The target was a bacterial MmcQ-like protein, with this sequence: MNIEEYREYCINKKGVTESFPFGKLPDVLVFKVLGKMFTATDISSFKAISVKCNPDDVDILRETYAAVQPPSYMSKKHWNKIIIDHSIPDILIKQWIDDSYDLVVKKLPVRERNKLKES

Its binding site combined strands bearing charged and hydrophobic side chains with loops rich in proline and aromatic residues. The starting binder was this nanobody: QVQLVESGGGLVQAGGSLRLSCAASGFTFDDYPMAWFRRAPGKEREFVAAILGDGGSTFYTDSVKGRFTISRDHAKNTVSLQMNSLRPEDTAVYYCATLDIEVDKYYWGQGTRVTVSA

All structures were predicted, and each outcome came from comparing modelled interfaces rather than from measurement. Each variant was built on the template, the best design so far. Numbering is sequential along each chain; substituted residues belong to the binder, and their contact partners to the target.

## Variant 1

Asp54His in CDR2 was paired with Ile101Met in CDR3. Asp54 had hydrogen-bonded to target Ser72, while Ile101 sat in a hydrophobic pocket formed by target Pro21, Phe22, Val30, Met37, Tyr73 and Met74. Predicted affinity fell. The complex could not be modelled reliably, and neither substitution could be singled out.

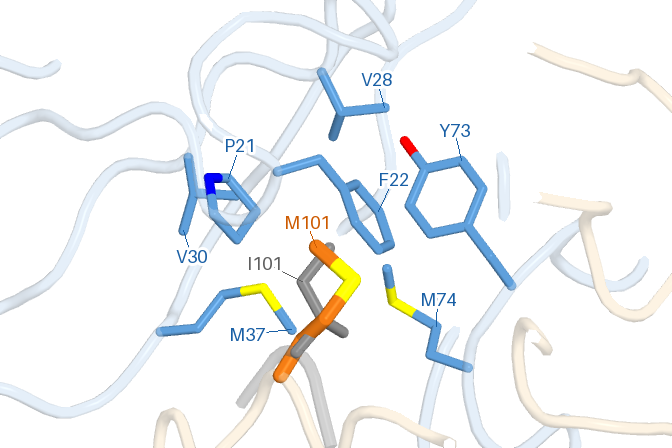
Ile101Met is shown with the old side chain gray, the new one orange, and target residues, including Phe22, Met37 and Tyr73, blue. Throughout, dashed lines are the polar contacts of just the one model drawn; the text goes by what most predictions agree on, which may be fewer bonds.

## Variant 2

Asp54Phe and Ile101Val altered the same Ser72 contact and the same pocket. The pair was predicted to diminish binding greatly. No dependable pose emerged, although a lost side-chain hydrogen bond and an underfilled pocket were plausible causes.

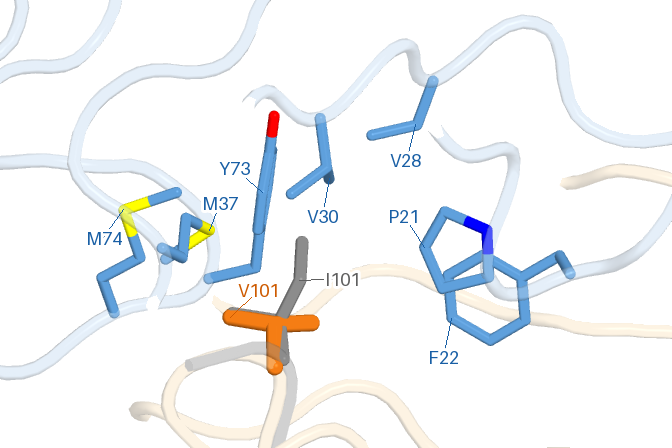
Ile101Val is shown among target Pro21, Phe22, Met37 and Tyr73.

## Variant 3

Gly53Ser changed a CDR2 residue whose backbone had hydrogen-bonded to target Ser72 and Lys76. Predicted affinity rose, and this variant became the template. Serine lost the Lys76 bond but kept the backbone pairing with Ser72, and its hydroxyl also bonded to that residue's backbone, probably securing the two loops together.

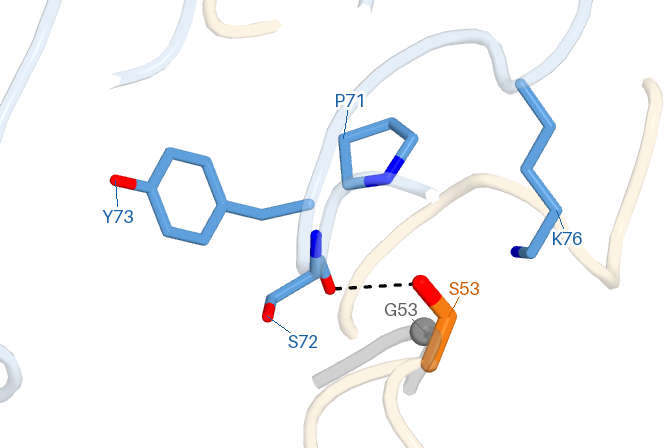
Gly53Ser is shown beside target Pro71, Ser72, Tyr73 and Lys76.

## Variant 4

Asp31Tyr in CDR1 accompanied Leu52Glu in CDR2. Asp31 had lain against target Ser75 and Lys76, bonding to the backbones of Met74 and Lys76 and forming a salt bridge with the lysine; Leu52 had rested on Tyr73. The combination was computed to be strongly unfavorable. Its geometry was uncertain, but removing a salt bridge and placing a charge beside an aromatic ring could both have been costly.

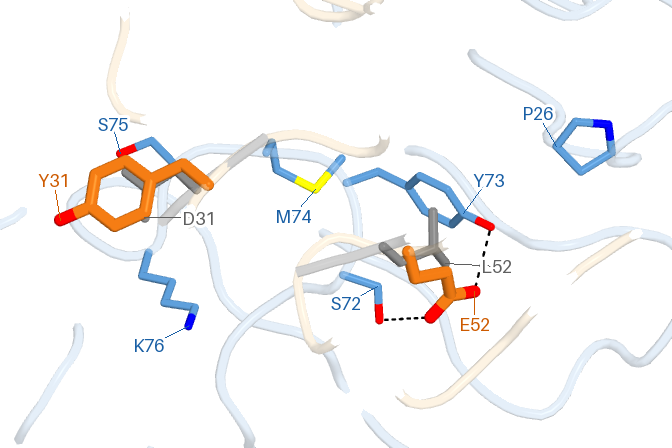
Asp31Tyr and Leu52Glu are shown with target Tyr73, Met74, Ser75 and Lys76.

## Variant 5

Ile101Leu exchanged the residue in the hydrophobic pocket for its isomer. Predicted affinity decreased. Leucine still met target Pro21, Phe22, Met37 and Tyr73 but no longer reached Val30 or Met74, suggesting that the pocket was sensitive to branching as well as hydrophobicity.

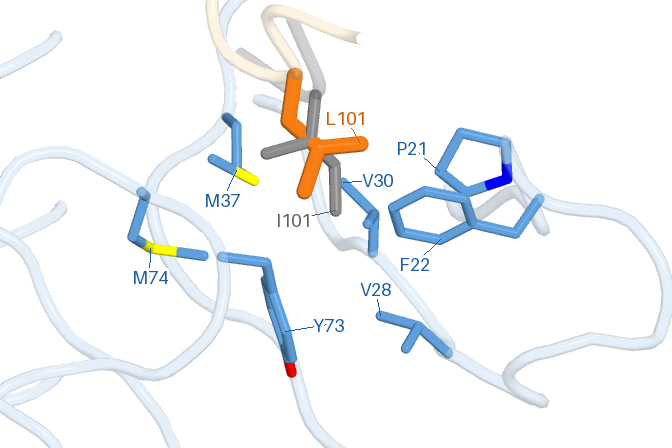
Ile101Leu is shown among target Phe22, Val30, Met37 and Met74.

## Variant 6

Tyr32Glu in CDR1 and Leu52Ser replaced two neighbors of target Tyr73, which Tyr32 had grazed and Leu52 had pressed against. Predicted affinity fell steeply. The binder could not be placed with confidence, so loss of nonpolar cover for Tyr73 remained a tentative explanation.

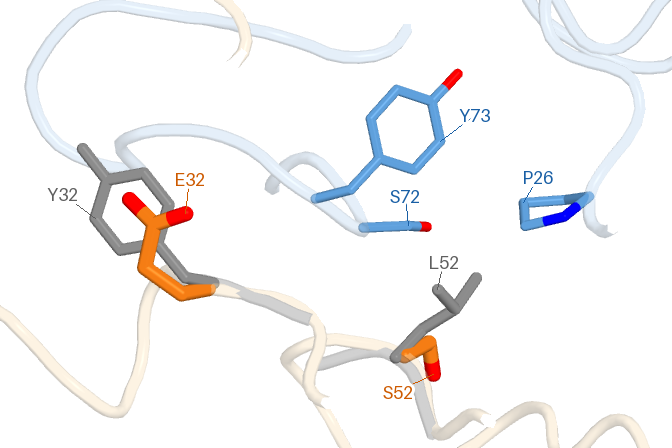
Tyr32Glu and Leu52Ser are superimposed on the template's pose, near target Pro26, Ser72 and Tyr73.

## Variant 7

Leu52Thr, at the Tyr73 contact, was combined with Ile101Leu in the pocket. Together they were predicted to diminish binding. Thr52 touched target Ser72 and Tyr73, while Leu101 again missed Val30 and Met74. Binder Asp31 and Asp54 also lost hydrogen bonds to Met74 and Ser72, respectively. Leucine probably contributed, given its effect alone, but threonine's role was unresolved.

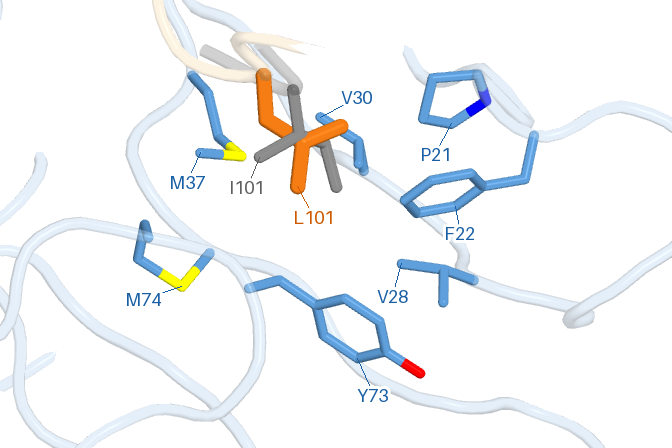
Ile101Leu is shown with target Pro21, Val30, Tyr73 and Met74.

## Variant 8

Asp31Trp and Ser53Gln replaced the salt-bridge partner of target Lys76 and the serine bonded to Ser72. A large decrease in predicted affinity followed. No trustworthy structure was obtained, though the larger side chains may have disrupted close polar contacts along this target loop.

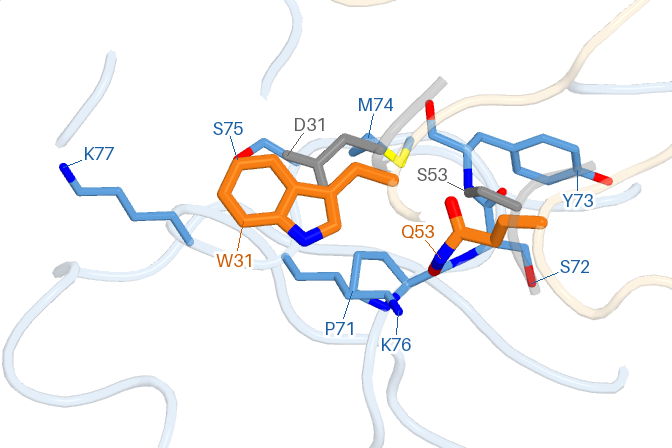
Asp31Trp and Ser53Gln are shown along the target segment from Pro71 to Lys77.

## Variant 9

Pro33Leu in CDR1 came with Val103Glu in CDR3. Pro33 had touched target Phe22 and Tyr73, whereas Val103 had no consistent partner in the template. The pair was computed to be favorable, and both substitutions were carried forward.

Leu33 lay against Phe22, and Glu103 only brushed Lys36. Elsewhere, binder Tyr32 gained contact with Met74 and binder Ser53 bonded to Lys76, while binder Asp54 loosened its hold on Ser72. Resettled loops or attraction between glutamate and lysine might have helped, but the two substitutions were not separated.

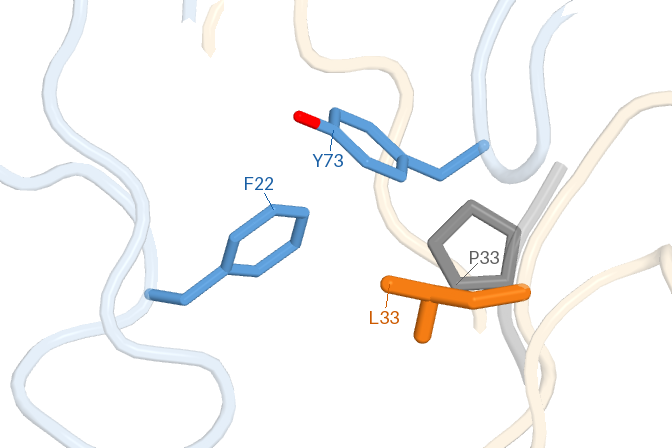
Pro33Leu is shown beside target Phe22 and Tyr73.

## Variant 10

Ile101Gln and Tyr106Phe changed the pocket residue and a CDR3 tyrosine that had skimmed target Pro21 and Phe22. Predicted affinity decreased sharply. Without a reliable pose, the cost of burying a polar amide among hydrophobic residues could only be suspected.

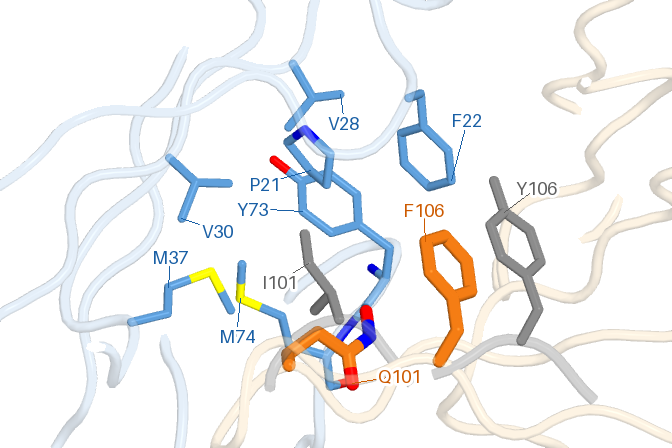
Ile101Gln and Tyr106Phe are shown with target Pro21, Phe22, Met37 and Tyr73.

## Variant 11

Asp31Gln, at the Lys76 salt bridge, was joined by Phe59Tyr in CDR2, where phenylalanine had rested on target Pro26. The result was computed to be unfavorable. Tyr59 kept that contact and added a hydrogen bond to Asp42, but Gln31 retained only its backbone bond to Met74. Binder Tyr32 also lost its Met74 contact, and binder Ser53 its Lys76 bond. These losses likely outweighed the gain.

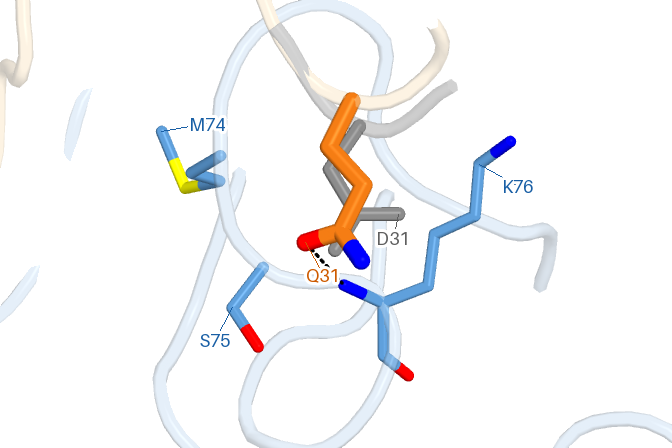
Asp31Gln is shown beside target Met74, Ser75 and Lys76.

## Variant 12

Ile101Trp put a large aromatic group where isoleucine had occupied the pocket. It was predicted to diminish binding severely. Tryptophan kept isoleucine's partners, reached target Val28 and bonded to the Tyr73 backbone, yet binder Tyr32 and Ser53 again lost their links to Met74 and Lys76. Its bulk may have displaced the neighboring loops; its own contacts did not explain the outcome.

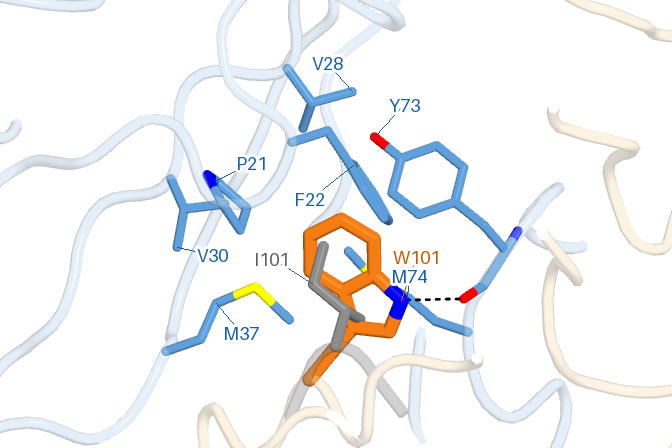
Ile101Trp is shown among target Phe22, Val28, Val30, Tyr73 and Met74.

## Variant 13

Leu52Tyr was paired with Leu99Ala in CDR3. Leu52 had contacted target Ser72 and Tyr73, and Leu99 had leaned on Phe22. Predicted affinity rose markedly, and both substitutions entered the template.

Tyr52 preserved leucine's contacts, extended to Pro26 and hydrogen-bonded to Asp42, while Ala99 scarcely reached Phe22. Binder Phe59 gained contact with Leu25, although binder Ile101 drew away from Val30 and Met74. A ring spanning two target loops, with its hydroxyl meeting a carboxylate, offered a plausible explanation, but the smaller alanine may also have helped.

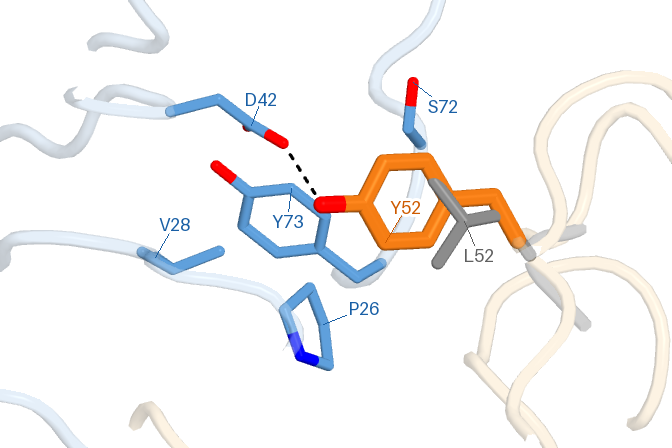
Leu52Tyr is shown with target Pro26, Asp42, Ser72 and Tyr73.

## Variant 14

Asp31Ile alone replaced the aspartate that engaged target Met74, Ser75 and Lys76. Predicted affinity fell sharply. Although the pose was unresolved, an isoleucine side chain can form neither salt bridges nor hydrogen bonds, which probably accounted for the decline.

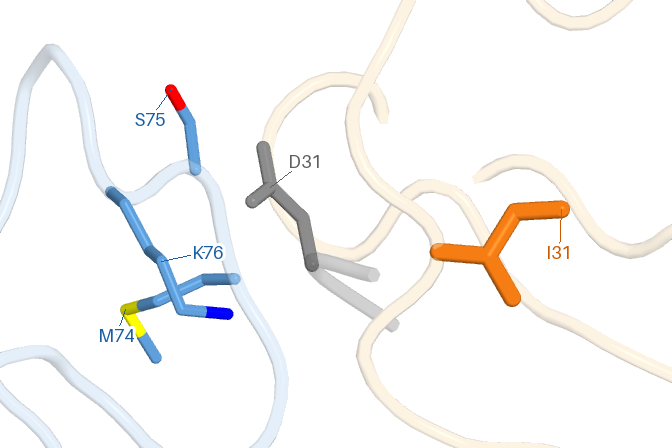
Asp31Ile is superimposed on the template's pose, beside target Met74, Ser75 and Lys76.

## Variant 15

Asp31Glu lengthened the acidic partner of target Lys76, and Tyr52Phe removed the hydroxyl bonded to Asp42. The pair was computed to be highly unfavorable. Glu31 kept its bonds to the target backbone but lost the salt bridge, which passed to binder Asp30. Phe52 still touched Pro26, Ser72 and Tyr73, but not Asp42. Precise polar geometry therefore seemed to matter at one or both positions.

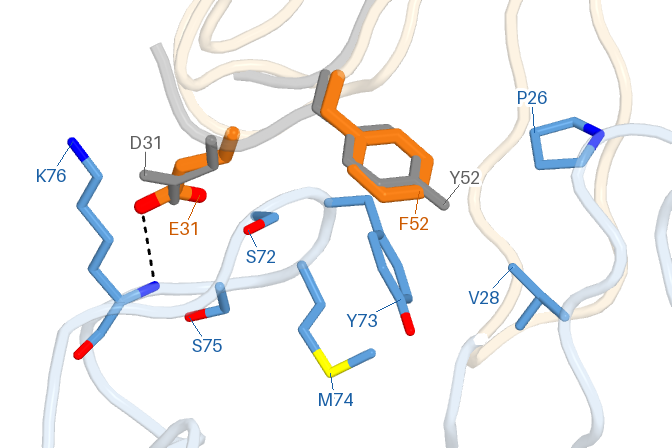
Asp31Glu and Tyr52Phe are shown with target Pro26, Tyr73, Ser75 and Lys76.

## Variant 16

Leu33Ile accompanied Tyr52Gly. Leu33 had touched target Phe22 and Pro26, and Tyr52 had spanned Pro26, Asp42, Ser72 and Tyr73. Predicted affinity decreased greatly. Ile33 kept leucine's partners and added Tyr73, whereas Gly52 merely grazed Ser72, and binder Asp31, Tyr32 and Ile101 each lost some packing. The gap left by the ring was a likely cause, though it was not tested alone.

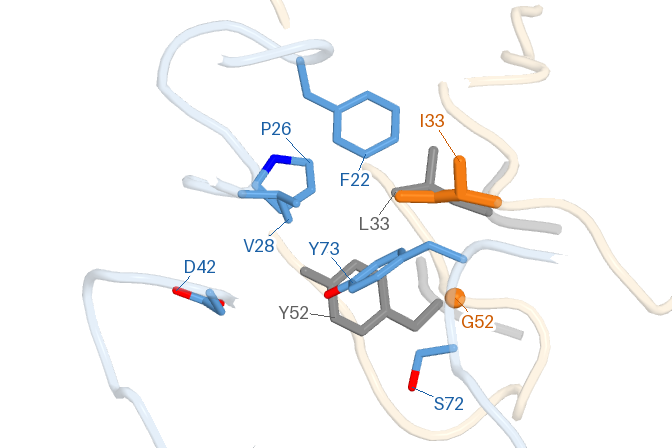
Leu33Ile and Tyr52Gly are shown with target Phe22, Pro26, Asp42 and Tyr73.

## The resulting interface

Variant 13 was the best design overall, with predicted affinity far above that of the start. It carried Pro33Leu, Leu52Tyr, Gly53Ser, Leu99Ala and Val103Glu, giving this sequence: QVQLVESGGGLVQAGGSLRLSCAASGFTFDDYLMAWFRRAPGKEREFVAAIYSDGGSTFYTDSVKGRFTISRDHAKNTVSLQMNSLRPEDTAVYYCATADIEEDKYYWGQGTRVTVSA

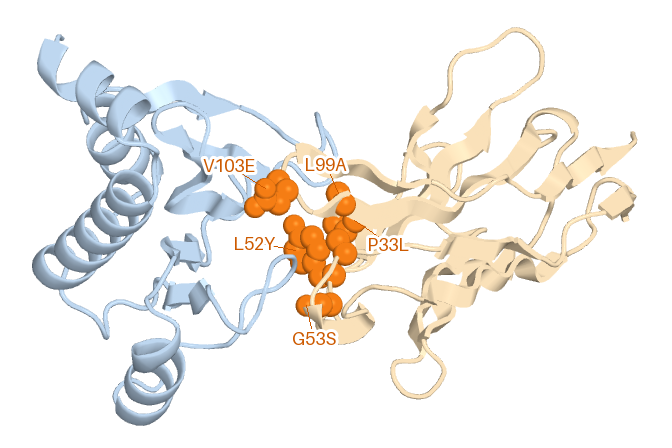
The final complex is shown with the target pale blue, the binder pale orange, and side chains that differ from the start as orange spheres.

The predictions favored a binder that filled the target's hydrophobic pocket with Ile101 and surrounded it with well-placed polar groups. These were a short acid, Asp31, facing target Lys76; a small hydroxyl residue, Ser53, against the target Ser72 backbone; and a hydroxyl-bearing ring, Tyr52, reaching from target Tyr73 to Asp42. Nonpolar binder residues Leu33, Phe47 and Phe59 covered target Phe22, Leu25 and Pro26. Binder Glu102 and Asp104 formed salt bridges with target Lys52 and Lys32, respectively, but were never varied, and binder Leu33, Tyr52, Ala99 and Glu103 were introduced only in pairs.

The predictions argued most directly against reshaping or enlarging binder Ile101 and against making binder Asp31 hydrophobic. Paired substitutions further suggested avoiding smaller or polar residues at position 101, other replacements at 31, even glutamate, small or acidic residues at 52, and loss of the Tyr52 hydroxyl.